# Antibody variants against major capsid protein 1 of Acidianus filamentous virus 1

Target, major capsid protein 1: MAKLNRKLRQDSTDRYKTKLYLWRNLGGLIPEDMAISVTESITADWKQYNDMMSKVRNETLDILKTNKVATEDYIGYIAFAEELAHQVWKNKNSSPDPNTANEASKTDLESKYSDVYGLDVTVLDAIYNAVIPIIMGGGS

Starting Fv, with heavy (HC) and light (LC) chains each numbered sequentially: VH: QVQLVQSGAEVKKPGASVKVSCKASGYTFTSYQMHWVRQAPGQGLEWMGYINPSGGKTKYNEKFKGKATMTSDTSASTAYMELSSLRSDDTAVYYCARRPPFRSGLDYWGQGTTVTVSS VL: DIVMTQSPSTLSASVGDRVTITCKASQSLYKNLAWYQQKPGKAPKLLISDASFLQSGVPSRFSGSGSGTEFTLTISSLQPDDFATYFCQQSFGIPLTFGQGTKLEIK

Predicted starting complex, target first:
Amino acid sequence: MAKLNRKLRQDSTDRYKTKLYLWRNLGGLIPEDMAISVTESITADWKQYNDMMSKVRNETLDILKTNKVATEDYIGYIAFAEELAHQVWKNKNSSPDPNTANEASKTDLESKYSDVYGLDVTVLDAIYNAVIPIIMGGGS
Amino acid sequence: QVQLVQSGAEVKKPGASVKVSCKASGYTFTSYQMHWVRQAPGQGLEWMGYINPSGGKTKYNEKFKGKATMTSDTSASTAYMELSSLRSDDTAVYYCARRPPFRSGLDYWGQGTTVTVSS
Amino acid sequence: DIVMTQSPSTLSASVGDRVTITCKASQSLYKNLAWYQQKPGKAPKLLISDASFLQSGVPSRFSGSGSGTEFTLTISSLQPDDFATYFCQQSFGIPLTFGQGTKLEIK
């Protein structure tokens, strides 16, 4: 269990570094006139996405503290939360039925992180229920 | 059809131990957490902890750490809870209850095991 | 620990009445709340999961609503089989905790 959680933590760190790399290099690799227009559009969308993901991470940290999760498992739960948030965002913007798509994402990701990475479904469910209002616009 | 069948009532003296069993049938035992909940006479419900039969991981209510030990036997589809150093205030009905993997709540409960601790 | 407070503690109502039981949490649960029915001498029976998801085999007159810190269980038209004690339970954080119960008595 601990070895599996260490591997998951490393994978999550690599994904985070990849996101930062793409952000920094996207604005630096295109022509200036295109960079101004694309940077403003990409920067606004990326800032909104990053602000959303920051909220997801912060709420996830609070949930982990409330559930007395061991510190070495934090990266795994944060990786779950980020992957879920990304799928929910895509479902909101691309699916004709986001609620049904979100339930499928829940089932798929909770199974992956509980069965493969040994994370606690009670905590995964709590994270899911916090992520949904952040991404879907805070309905009730 | 899902069924949880618990062992019979127990009468114990203070200082003894008791081991309650919960035999599951009608579903894949290792796919669901098994929770333990107690109800003292005339009282509400109190969550004690759970075991995940896949891998044997446990989580305890801090109140019952050192008092309760939860184990499982996957070949017999049976969960166990042992209570040690029994006191009269451990007198209660003890339930096992299954948690589904994707929804909150405990969807199937055993019939309960009454443990009476008296001198 | 997350404290769950139910109101009322006891409720008397007639067959056919609309009944509402309230559960308040000491912190936000989002939708991590379940409702149970318990009759004397029997194990609790799950009615509602995730605040509003009706369990299979539970009559449609039962419904749940709420999120955050306040939740309600509603019985739209009370039947004789519905008198029992009702409990809410949070599953947001350990230790998982139950409300103190609401005893529903039918006149």

All structures and outcomes here are computed, a model's predictions of binding rather than measurements.

## HC Q33F and HC Y50K

With HC Q33F and HC Y50K, the variant scores far below the starting design. Originally, HC Q33 hydrogen-bonds to target D120 and T122 and rests against V121, while HC Y50 both hydrogen-bonds to and lies against target D120. The variant cannot be placed reliably. Losing these bonds may be the cause, but the two replacements cannot be judged separately.

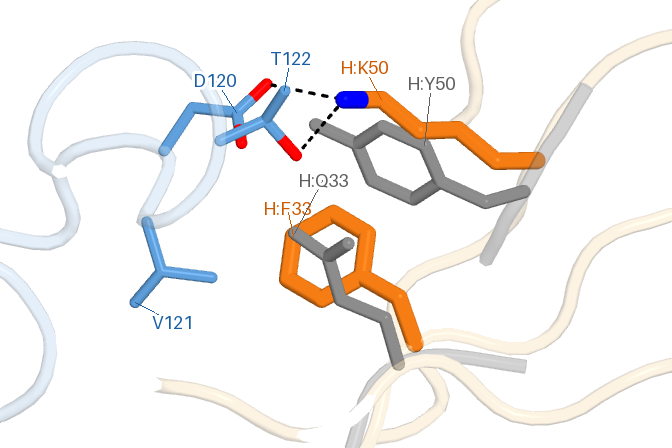
HC Q33F and HC Y50K, with old side chains in gray, new ones in orange, and target D120, V121 and T122 in blue. Only one of the repeated predictions is pictured each time, with dashes for its possible hydrogen bonds; some don't hold up in repeat predictions, and the text doesn't count them.

## LC F92S and LC I94N

Pairing LC F92S with LC I94N also scores far below the start. LC F92 originally covers target I63, T66 and A126, LC I94 meets target N67 and K68, and both hydrogen-bond to N67 through their backbones. The new binding position is uncertain. Two small polar side chains probably bury too little surface here.

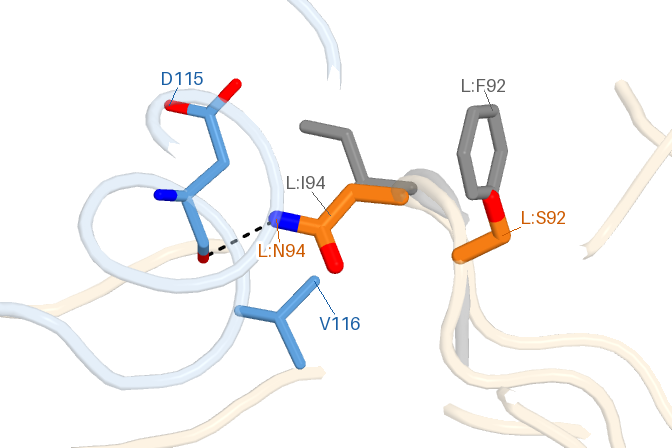
LC F92S and LC I94N with target D115 and V116, the old binder overlaid on the new pose.

## HC Q33S and HC R99T

The variant carrying HC Q33S and HC R99T falls far below the start, which remains the best design so far. HC R99 normally joins HC Q33 against target V121 and forms a salt bridge with target D125. No dependable pose emerges, but serine and threonine plausibly lack the reach for these contacts, and neither supplies a charge.

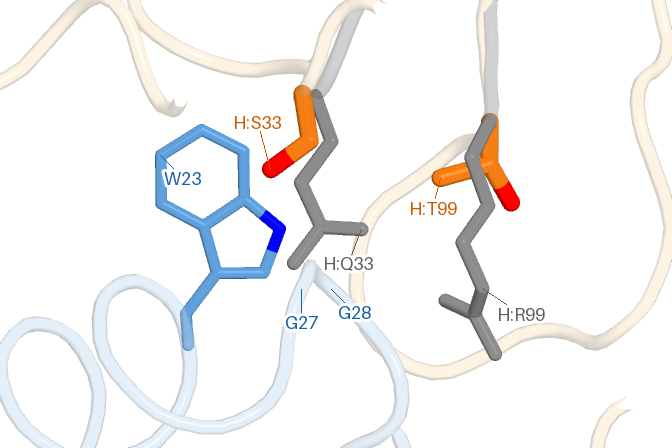
HC Q33S and HC R99T with target W23, G27 and G28, the old binder overlaid on the new pose.

## HC P101R

HC P101R scores above the start and is carried forward. The proline in CDR-H3 only grazes target E110, V121 and D125, whereas arginine forms a salt bridge with target D115. A long, positive side chain appears to suit this acidic surface, even though LC D50 now sits near the like charge of target D125.

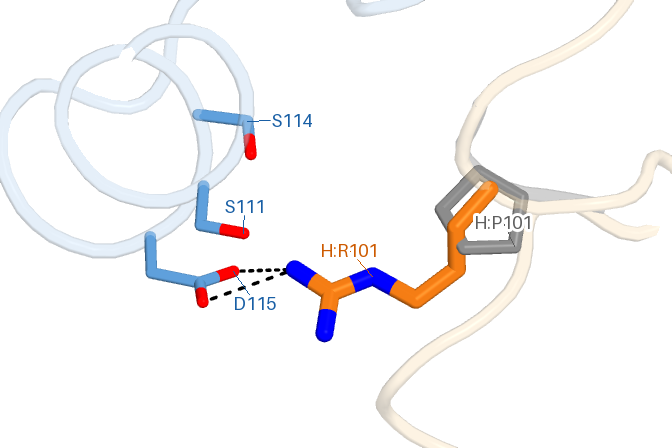
HC P101R with target S111, S114 and D115.

## HC S54K and HC G55T

Adding HC S54K and HC G55T lifts the variant slightly above the best design so far, and both are kept. Neither original CDR-H2 residue has a lasting target contact. HC K54 now hydrogen-bonds to the backbone of target D115, while HC T55 stays unengaged. That bond could explain the small gain, though the lysine is not tested alone.

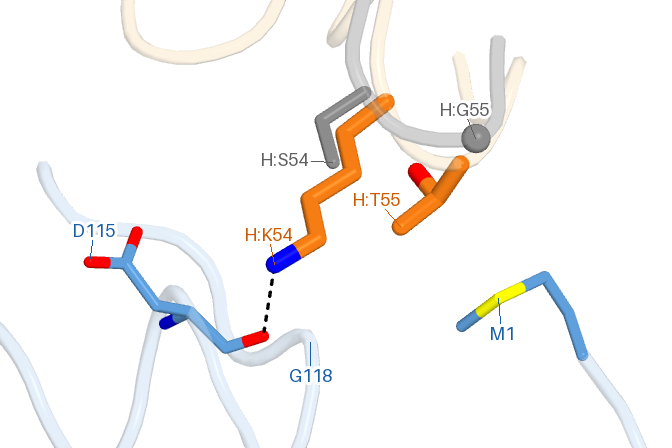
HC S54K and HC G55T with target M1, D115 and G118.

## HC Q33H and HC T55F

Together, HC Q33H and HC T55F score about level with the best design so far and are not kept. Histidine stays against target V121 but gives up the hydrogen bonds to D120 and T122, and HC R99 loses its contacts with target V121 and T122. Meanwhile, HC F55 settles on target G118, and HC K57 and HC K59 bond to the target backbone. The gains may offset the losses.

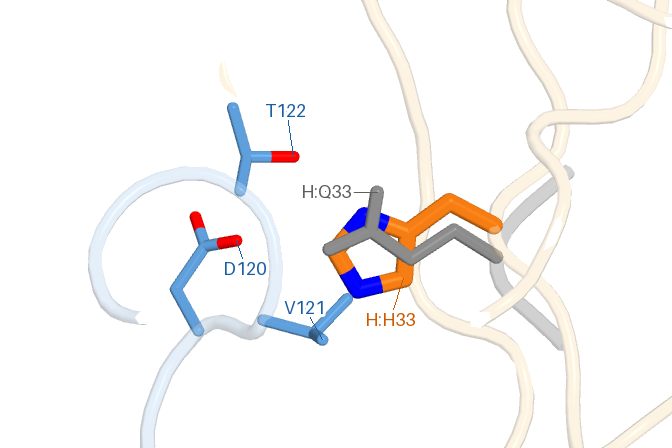
HC Q33H with target D120, V121 and T122.

## HC R99L

On its own, HC R99L scores far below the best design so far. The arginine lies against target V121, hydrogen-bonds to T122 and pairs with D125, while leucine only brushes V121 and T122. New hydrogen bonds elsewhere do not compensate, so this CDR-H3 position seems to need arginine's length and charge.

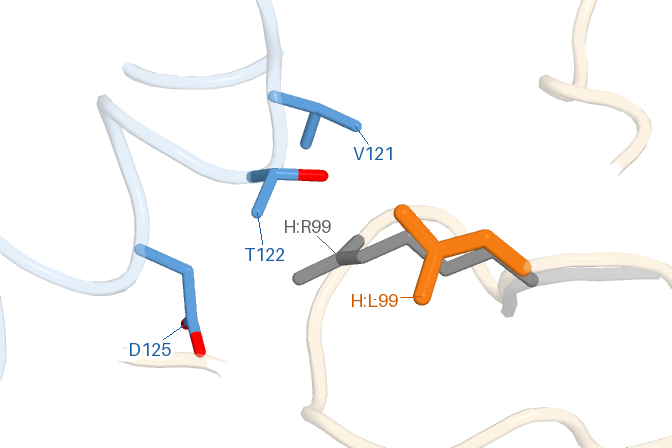
HC R99L with target V121, T122 and D125.

## LC L29V and LC L96F

With LC L29V and LC L96F, the variant scores above the best design so far and takes its place. LC position 29 has no stable target contact before or after. In CDR-L3, LC L96 hardly reaches target T122, but the larger phenylalanine packs against it. HC Q33 and HC R99 lose their hydrogen bonds to that threonine, and HC R99 leans on it instead. Elsewhere, LC S67 bonds to the backbone of target S140, and LC F92 leaves target T66. Closer packing around T122 is a plausible reason for the gain, although neither replacement is isolated.

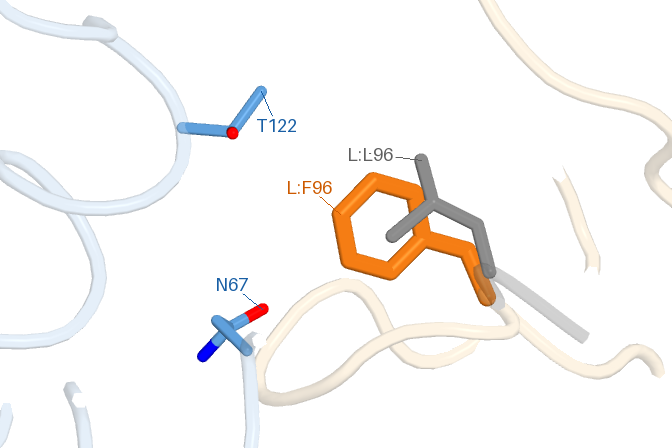
LC L96F with target N67 and T122.

## HC Q33N and LC Y30M

Combining HC Q33N with LC Y30M drops the variant far below the best design so far. The shorter asparagine scarcely reaches target D120 and V121. In CDR-L1, LC Y30 hydrogen-bonds to target E59 and spreads over E59, N129, A130 and P133, of which methionine retains only A130. Either loss, or both, could be responsible.

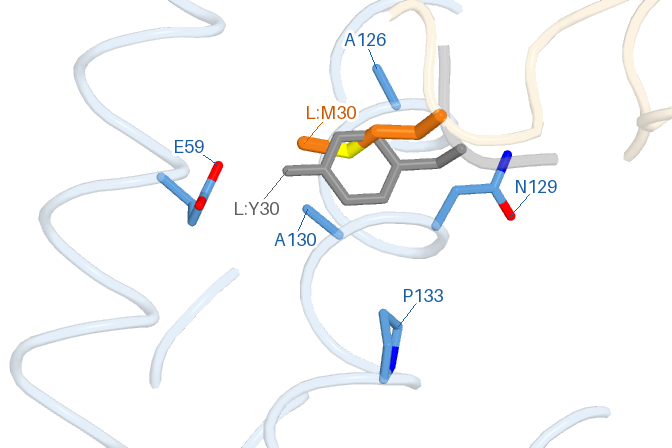
LC Y30M with target E59, A126, N129, A130 and P133.

## HC R103Y and HC S104Y

HC R103Y with HC S104Y scores far below the best design so far. The salt bridge from HC R103 to target E103 disappears, and HC Y103 only skims target K106 and D125. HC Y104, like the serine, makes marginal contact with target D125. The lost charge pair and added bulk probably outweigh any relief from removing a positive charge near target K106.

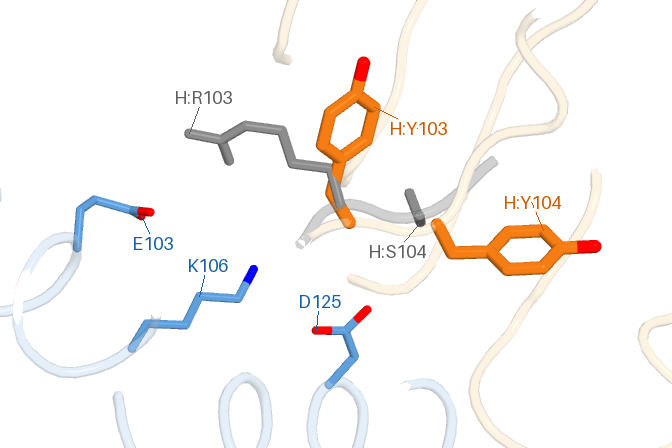
HC R103Y and HC S104Y with target E103, K106 and D125.

## HC K57Q and HC F102Y

The replacements HC K57Q and HC F102Y roughly tie with the best design so far and are set aside. HC K57 has only a faint contact with target G118 to lose. HC Y102 reproduces phenylalanine's backbone hydrogen bond to target K106 and its packing on T107, E110 and S111, so the hydroxyl appears to add little.

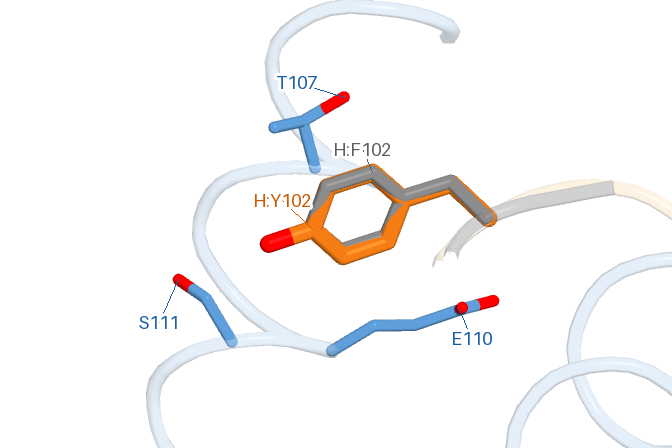
HC F102Y with target T107, E110 and S111.

## LC K31S

LC K31S scores about the same as the best design so far and is not adopted. Lysine and serine both just brush target N129, which suggests that this CDR-L1 side chain contributes little.

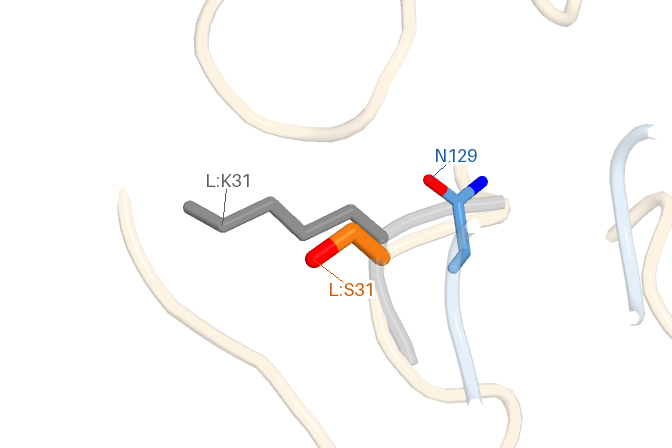
LC K31S with target N129.

## HC Q33E and HC F102G

With HC Q33E and HC F102G, the variant is on a par with the best design so far, which stays unchanged. Glutamate brings a like charge near target D120 but hydrogen-bonds to T122 and to the backbones of V121 and T122. HC N52 also gains a bond to target D120. Glycine loses the ring's packing on target T107, E110 and S111 yet keeps the backbone bond to K106. The new bonds may balance the missing ring.

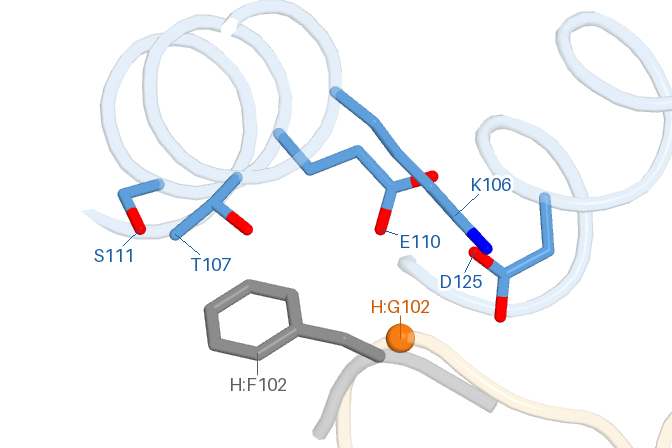
HC F102G with target K106, T107, E110, S111 and D125.

## LC N32M and LC F92K

LC N32M plus LC F92K scores roughly even with the best design so far and is not kept. Methionine trades a hydrogen bond to target N129 for packing across D125, A126 and N129. Lysine gives up contact with target I63 and A126, forms a salt bridge with D62 and preserves the backbone bond to N67. These exchanges seem to cancel out.

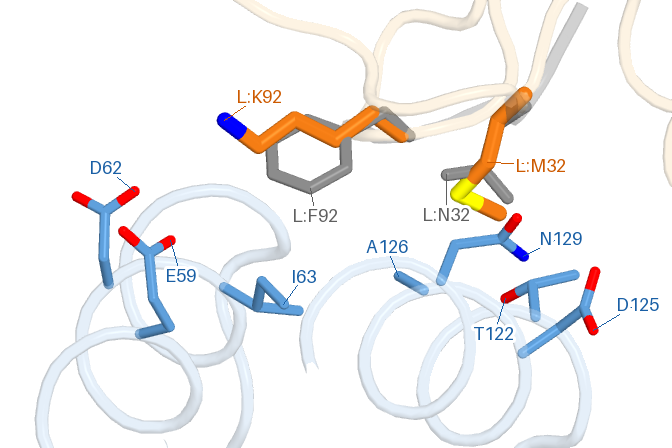
LC N32M and LC F92K with target residues including D62, I63, D125, A126 and N129.

## What this target wants from a binder

The best design overall carries HC S54K, HC G55T, HC P101R, LC L29V and LC L96F. It scores far above the start, and its interface is predicted with confidence.

Final sequence: VH: QVQLVQSGAEVKKPGASVKVSCKASGYTFTSYQMHWVRQAPGQGLEWMGYINPKTGKTKYNEKFKGKATMTSDTSASTAYMELSSLRSDDTAVYYCARRPRFRSGLDYWGQGTTVTVSS VL: DIVMTQSPSTLSASVGDRVTITCKASQSVYKNLAWYQQKPGKAPKLLISDASFLQSGVPSRFSGSGSGTEFTLTISSLQPDDFATYFCQQSFGIPFTFGQGTKLEIK

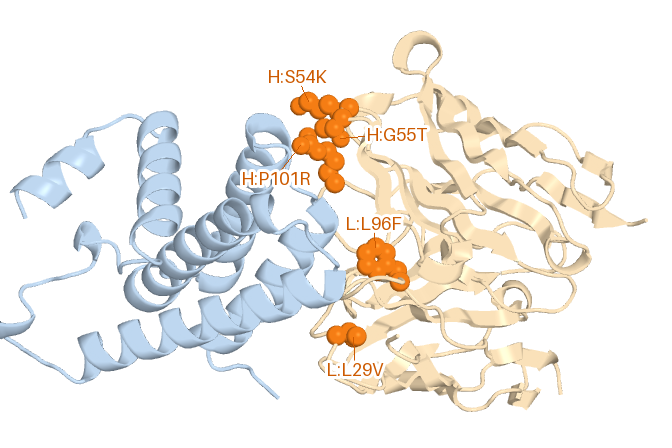
The final complex, with the target in pale blue, the binder in pale orange and side chains that differ from the start as orange spheres.

The predictions favor long, positive CDR-H3 side chains facing the target's acidic residues: HC R99 at D125, HC R101 at D115 and HC R103 at E103. Single replacements support the first two, while the evidence for HC R103 comes from a pair.

Paired replacements also suggest keeping hydrogen-bonding side chains at HC 33 and HC 50 near target D120, an aromatic ring at LC 30 over target N129 to P133, and hydrophobic bulk at LC 94 and LC 96 beside target N67 and T122. HC K54 may add a little at target D115.

There is latitude at LC 31 and, with accompanying changes, at HC 33, HC 102, LC 32 and LC 92. The predictions argue against a shorter, neutral residue at HC 99, paired tyrosines at HC 103 and HC 104, small polar residues at both LC 92 and LC 94, and removing the contacts of HC 33 together with those of HC 50 or LC 30.